User: The surface this antibody Fv covers is a patch of loops and adjoining strands on an RNA-binding S4 domain-containing protein from Flavobacteriia.

Target: MDKKNFKLKEGQPYITLNNLLQVVGIAQTGGHAKIIIQNEEVLVNGLVETRIRNKLVIGDVINTNNIQIEIE

Starting design: VH: QVQLVQSGAEVKKPGASVKVSCKAFGYTFINYQIHWVRQAPGQGLEWVGWIYPLVGNANYAQKFQGRVTMTRDTSISTAYMELSRLRSDDTAVYYCARLTPTLQALDIWGQGTMVTVSS VL: DIQMTQSPSSVSASVGDRVTIACRASESIEKYLNWYQQRPGKAPQLLIYAASKLYSGVPSRFSGSGSGTDFTLTINSLQPEDFATYYCQQTDNRLSTFGGGTKLEIK

This is the structural model for those sequences.
């Protein structure tokens, strides 16, 4: 399992799940991110998440494709 | 048999703190969020927060932010909820409950811990 | 924050009756709505998850429906053990909210 941290920009209260997957390189496009999310391949804080624009904030933990991302 | 067993009843004075434990049996503790839900006498259910034991991250209802801390000890499959600066309206039964990811629901509940806050 | 509103707050009914309890979310929660039963002096128990799915061991006289903001719990042919308080709940990966409860009393 690969562990990564993603740091929100100063003044940024959240990142959406689809955008996180693109920014960290797990998804190449918004369409690719949508497919991963809707196929139930993503856990957020241990729950399957299918909402593409789910808002992720500091302290959230995302698991997908044997990668764990902590939002900081 | 899957179950959650909570620590015994507590009587506290205003201003004190209380720490309630919730021990898990019969399943892989780290894979399931533990939620804490309280119920004041004659009142409805009030969500306090959750802890995800795999990482130890937690999230709290805004009402409790700054007064509640949720922790766990994975070596003994036990979750804890600590509530500080107690006041009389914190008198309630405090439940722990397991959230099962595929259900997104609280399917296993502890027996409850009565916390009484009185001067 | 999502607010969950249950109605009615209480209902009186007889054994054999059909009862419907409503739950409304302040914004769409899709199908992420659960129903719980709490008998006096006991911990709550899960009845229905994902708006309409019956939890294991729950009698088929219980059913749930709805999506988005409006949800219903229906109990067909009430039994003596069904006189309890019922709660709806929204939960997601961050927050959870319970409705205020509906007390079902024997008439």
């Amino acid at each position: 399992m690969d562990k990564k941290n993603f740091k929100l920009k100063e003044g940024q209260p959240y990142i959406t799940l689809n955008n996180l997957l693109q920014v960290v390189g797990i998804a190449q496009t918004g369409g690719h991110a949508k497919i991963i999310i809707q196929n139930e391949e993503v856990l957020v804080n241990g729950l399957v998440e299918t909402r593409i624009r789910n808002k992720l904030v500091i302290g959230d933990v995302i698991n997908t494709n044997n990668i764990q991302i902590e939002i900081e | 048999q899957v179950q959650l067993v909570q620590s015994g009843a507590e009587v506290k004075k205003p201003g004190a703190s209380v720490k309630v434990s919730c021990k898990a049996f019969g399943y892989t503790f780290i894979n399931y969020q533990i939620h804490w839900v309280r119920q004041a006498p004659g009142q409805g259910l009030e969500w306090v927060g959750w802890i995800y034991p795999l990482v130890g991250n937690a999230n709290y209802a805004q009402k409790f932010q700054g007064r509640v801390t949720m922790t766990r000890d994975t070596s003994i499959s036990t979750a804890y909820m600590e509530l500080s600066r107690l006041r009389s309206d914190d008198t309630a039964v405090y439940y722990c409950a397991r959230l099962t990811p595929t259900l997104q629901a609280l399917d296993i509940w502890g027996q409850g811990t009565m916390v009484t806050v009185s001067s | 924050d999502i607010q969950m509103t249950q109605s009615p707050s209480s209902v009186s009914a007889s054994v054999g009756d059909r009862v419907t309890i409503a739950c409304r979310a302040s914004e769409s929660i899709e199908k992420y709505l659960n129903w719980y039963q709490q008998r006096p002096g006991k911990a709550p128990q899960l009845l229905i998850y994902a708006a309409s799915k019956l939890y294991s061991g729950v009698p088929s006289r219980f059913s749930g429906s709805g999506s988005g903001t409006d949800f219903t719990l229906t109990i067909n042919s009430l039994q003596p053990e069904d006189f309890a308080t019922y709660y709806c709940q929204q939960t997601d990966n961050r927050l959870s909210t319970f409705g205020g409860g509906t007390k079902l009393e024997i008439k």

Advisor: Every structure and binding effect described here is computed, not measured. Numbering is sequential along each chain. Binder residues carry VH or VL, and the rest belong to the target.

User: Would VH N57S with VH P101A disrupt the starting design's binding?

Advisor: Yes, predicted binding weakens. VH Asn57 hydrogen-bonds to Asn45 and the Gly59 backbone, bonds that serine seems too short to keep. VH Ala101 only brushes the loop where proline rests on Gly46. Either loss could matter, and the start remains the running best.

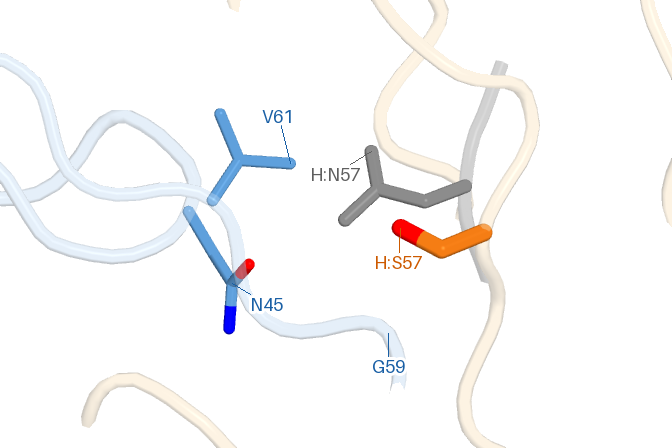
VH N57S, with the old side chain gray, the new one orange, and target Asn45, Gly59 and Val61 blue. Here and below, any dashes link polar atoms that lie close in one sampled model; some don't hold up in repeat predictions, and the text doesn't count them.

User: What is the net effect of VH Y52H with VH N57Y?

Advisor: A large predicted loss. These replace the ring covering Asn45 and Gly46 and the amide bonding to Asn45 and Gly59. No reliable pose emerges, so the new contacts are unknown.

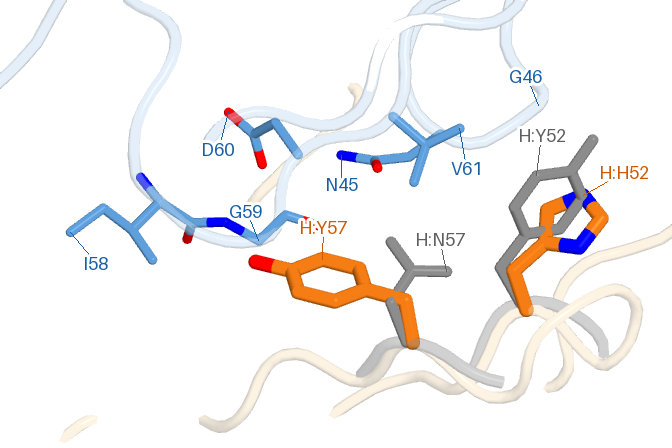
VH Y52H and N57Y, overlaid on the earlier pose near Asn45, Gly46 and Gly59.

User: How do VH L54E and VL R94L affect the favourability of binding?

Advisor: It drops sharply in the prediction. VH Leu54 only grazes Gln68, whereas VL Arg94 bonds to the Lys55 backbone and forms a salt bridge with Asp60. Leucine's side chain can do neither, a plausible cause, though the mutations come together and the pose is uncertain.

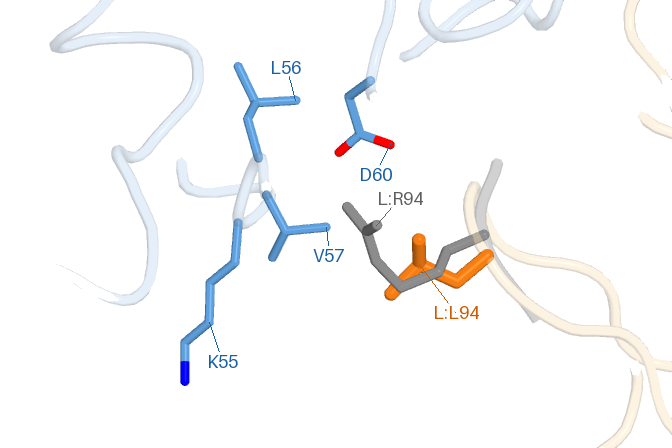
VL R94L near Lys55 and Asp60.

User: Would VL D92Y disrupt binding?

Advisor: No, it greatly enhances predicted binding and becomes the running best. The salt bridge to Arg51 gives way to packing and a backbone hydrogen bond, and VL Tyr32 also settles against Arg51. Aromatic rings suit arginine's flat, charged end, which may outweigh VL Asn93 losing Val44 and Glu49.

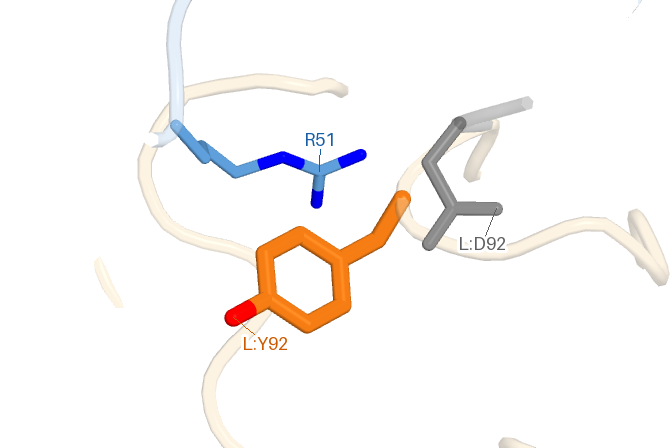
VL D92Y beside Arg51.

User: What is the net effect of adding VL Y32F and Y92F to that design?

Advisor: A net loss in computed binding. Both rings still lie against Arg51 and the backbone bond survives. The hydroxyls may contribute, but the contacts do not show how.

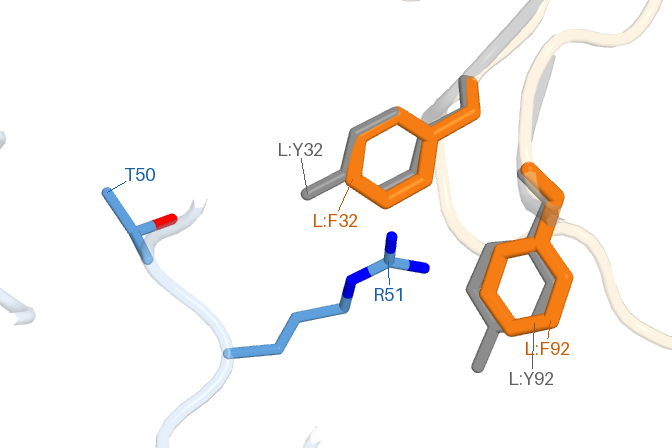
VL Y32F and Y92F near Thr50 and Arg51.

User: How does favourability respond to VH N31T with VL Y92D?

Advisor: It is predicted to fall steeply. VH Thr31 loses a faint touch on Gly46. VL Asp92 restores the salt bridge, while VL Tyr32 leaves Arg51 for Thr50. Undoing the earlier tyrosine mutation probably explains much of the fall.

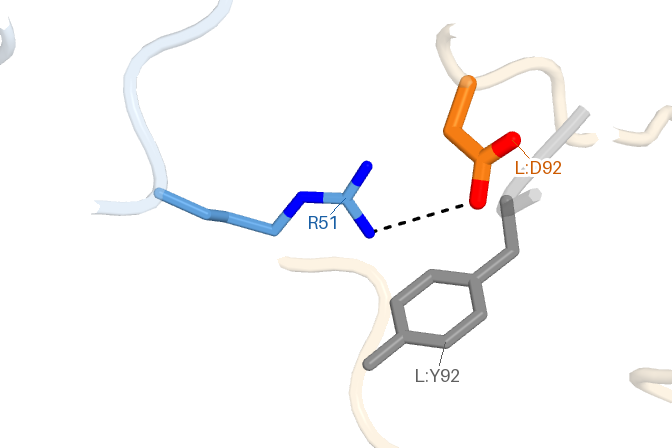
VL Y92D beside Arg51.

User: Would VH P101K with VH T102S disrupt binding?

Advisor: No, modelled binding looks undisturbed. VH Lys101 trades packing on Gly46 for a backbone-to-backbone bond with Val48, which VH Ser102 skims just as threonine does. Neither mutation is carried forward.

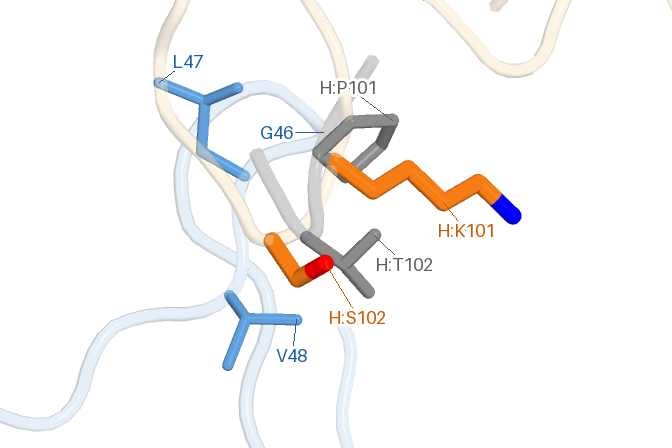
VH P101K and T102S along Gly46, Leu47 and Val48.

User: What is the net effect of VH Y52H alone?

Advisor: A large loss in predicted binding. Histidine scarcely reaches Asn45 and Gly46, and VH Gln33 loses its packing against Leu47. Tyrosine's broader ring probably covers the backbone exposed at glycine better.

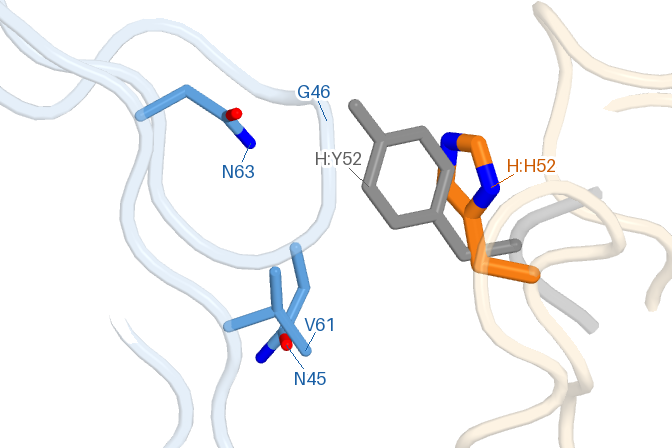
VH Y52H beside Asn45 and Gly46.

User: How do VH Q104K and VL R94Y affect favourability?

Advisor: It goes down in the prediction. VH Lys104 keeps glutamine's contact with Leu47. VL Tyr94 meets Val44 and Leu47 and bonds to Glu49 and Asn54, but gives up Lys55 and Asp60. These new contacts may not repay the lost charge pair, though the lysine could also cost something.

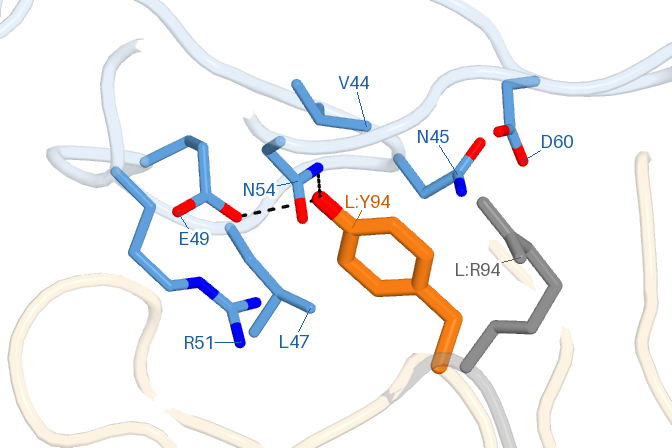
VL R94Y among Val44, Leu47, Glu49, Asn54 and Asp60.

User: Would VL Y32D disrupt binding?

Advisor: Yes, binding is expected to weaken. Tyrosine leans on Arg51, while aspartate finds no lasting contact despite its complementary charge. This again suggests that a ring serves better beside this arginine.

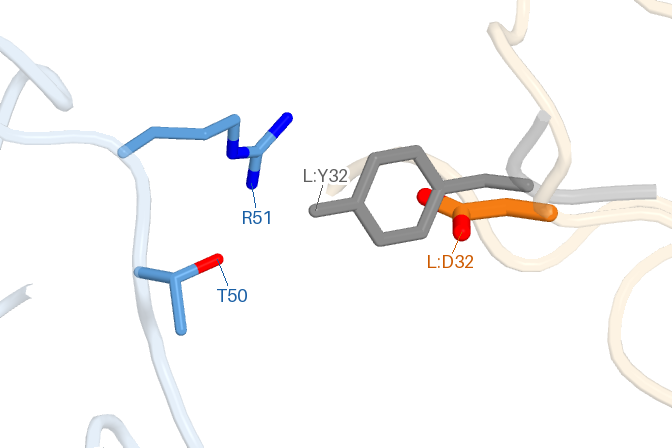
VL Y32D near Thr50 and Arg51.

User: What is the net result of the trial pairing VH W50N with VH P101T?

Advisor: A large computed loss. Tryptophan's packing on Asn45 disappears, and VH Thr101 leaves Gly46 to graze Leu47 and Val48. The pose shifts, and VH Gln33 loses its bond to the Asn45 backbone. The big ring may help seat the binder, but neither mutation is isolated.

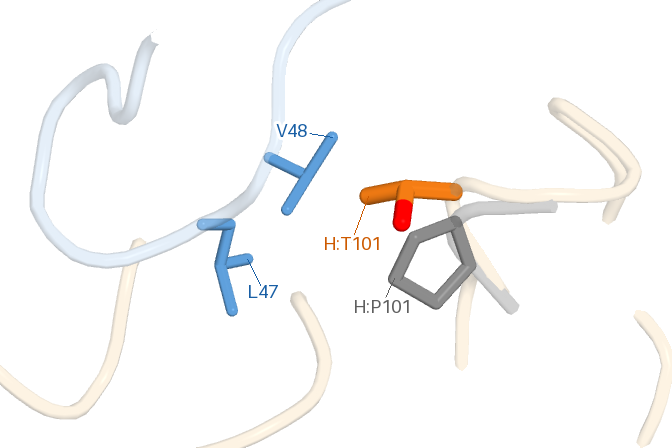
VH P101T near Leu47 and Val48, with the old binder overlaid on the new pose.

User: How is favourability affected by VH Y52T?

Advisor: It is predicted to drop sharply. There is no dependable pose, but a short, branched threonine presumably cannot span Asn45 and Gly46 as tyrosine does.

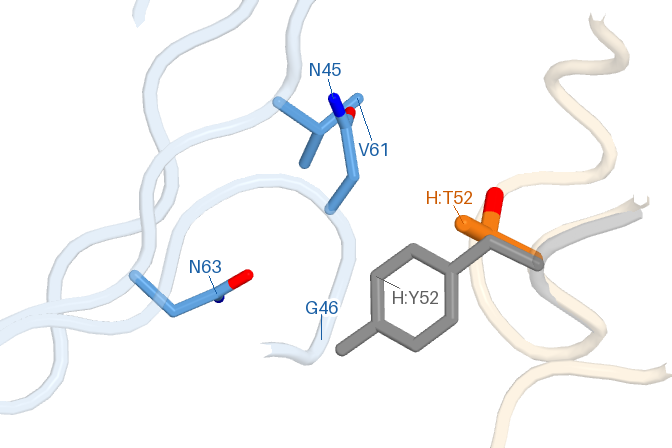
VH Y52T, overlaid on the earlier pose near Asn45 and Gly46.

User: Would VH P101W disrupt binding?

Advisor: Yes, modelled binding weakens. Tryptophan packs against Leu47 and Val48 instead of Gly46. Since the variant with a flexible lysine here is tolerated, rigid bulk may be the difficulty.

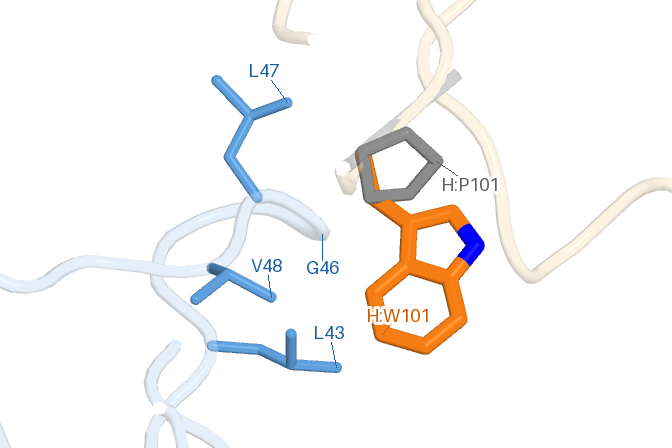
VH P101W beside Gly46, Leu47 and Val48.

User: What is the net effect of VH Y52G with VH L99W?

Advisor: A large predicted loss, with no trustworthy pose. Glycine removes the ring over Asn45 and Gly46, and tryptophan may crowd the spot where VH Leu99 meets Leu47. Their shares cannot be separated.

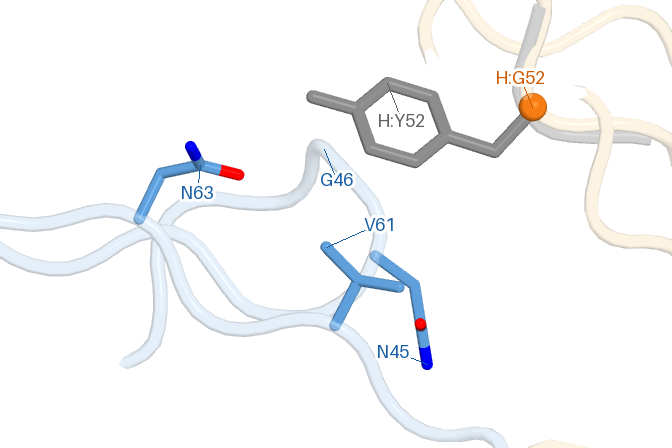
VH Y52G, overlaid on the earlier pose near Asn45 and Gly46.

User: How do VH V55A and L103M affect favourability?

Advisor: It goes up in the prediction, making this the running best. VH Ala55 still touches Val61, and VH Asn57 now packs there too, perhaps because alanine leaves room, while VH Pro101 comes off Gly46. Neither leucine nor methionine at VH 103 steadily contacts the target, but an indirect contribution remains possible.

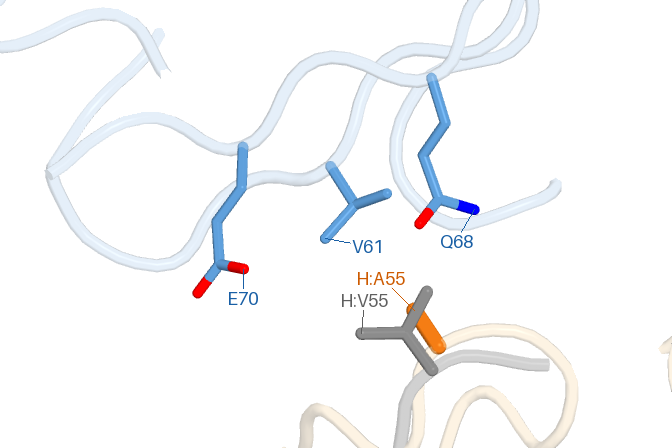
VH V55A near Val61, Gln68 and Glu70.

User: Would VH Y52P with VL Y32N disrupt that design's binding?

Advisor: Yes, severely, by prediction. One ring is taken from Asn45 and Gly46 and another from Arg51, and proline may also distort its loop. The variant cannot be placed reliably.

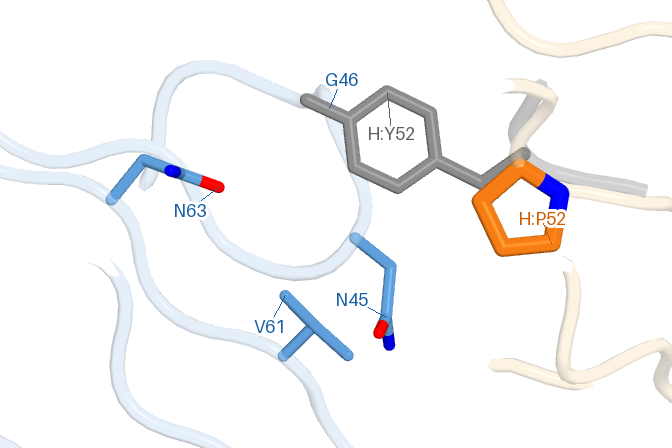
VH Y52P, overlaid on the earlier pose near Asn45 and Gly46.

User: What is the net effect of VL N93T?

Advisor: Essentially none is predicted. In the running best, VL Asn93 only brushes Arg51, so threonine's lack of contact probably costs little. The asparagine stays.

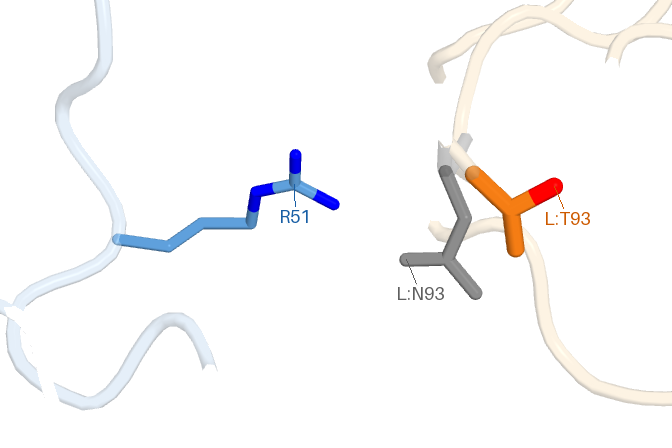
VL N93T near Arg51.

User: Which design ranks best overall?

Advisor: The one carrying VH V55A, VH L103M and VL D92Y. It is predicted to bind far better than the start, with a confidently modelled interface.

Final design: VH: QVQLVQSGAEVKKPGASVKVSCKAFGYTFINYQIHWVRQAPGQGLEWVGWIYPLAGNANYAQKFQGRVTMTRDTSISTAYMELSRLRSDDTAVYYCARLTPTMQALDIWGQGTMVTVSS VL: DIQMTQSPSSVSASVGDRVTIACRASESIEKYLNWYQQRPGKAPQLLIYAASKLYSGVPSRFSGSGSGTDFTLTINSLQPEDFATYYCQQTYNRLSTFGGGTKLEIK

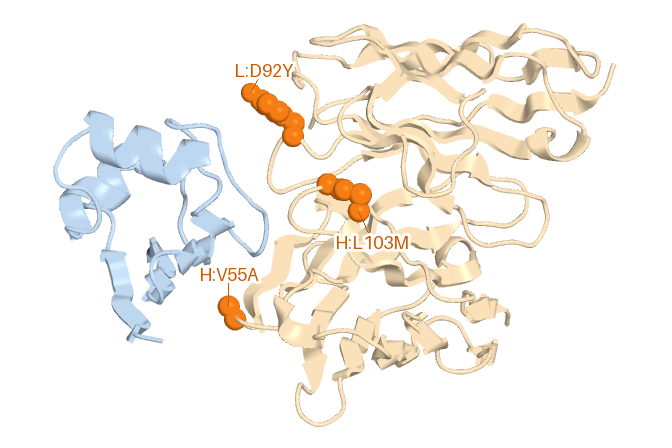
The final complex, with the target pale blue, the binder pale orange and the side chains that differ from the start as orange spheres.

User: What does this target want from a binder?

Advisor: The predictions favour aromatic cover on its loops: VH Tyr52 over Asn45 and Gly46, probably VH Trp50 on Asn45, and VL Tyr32 and VL Tyr92 beside Arg51. They also favour keeping polar partners for its backbone, namely VH Gln33, VH Asn57, VH Gln104 and VL Arg94, which also pairs with Asp60, though none is tested alone. Aliphatic side chains complete the modelled interface, with VH Leu99 against Leu47 and the small VH Ala55 against Val61.

They argue against shrinking VH Tyr52, putting tryptophan at VH 101, swapping both VL tyrosines for phenylalanine, or replacing either with aspartate simply because Arg51 is positive.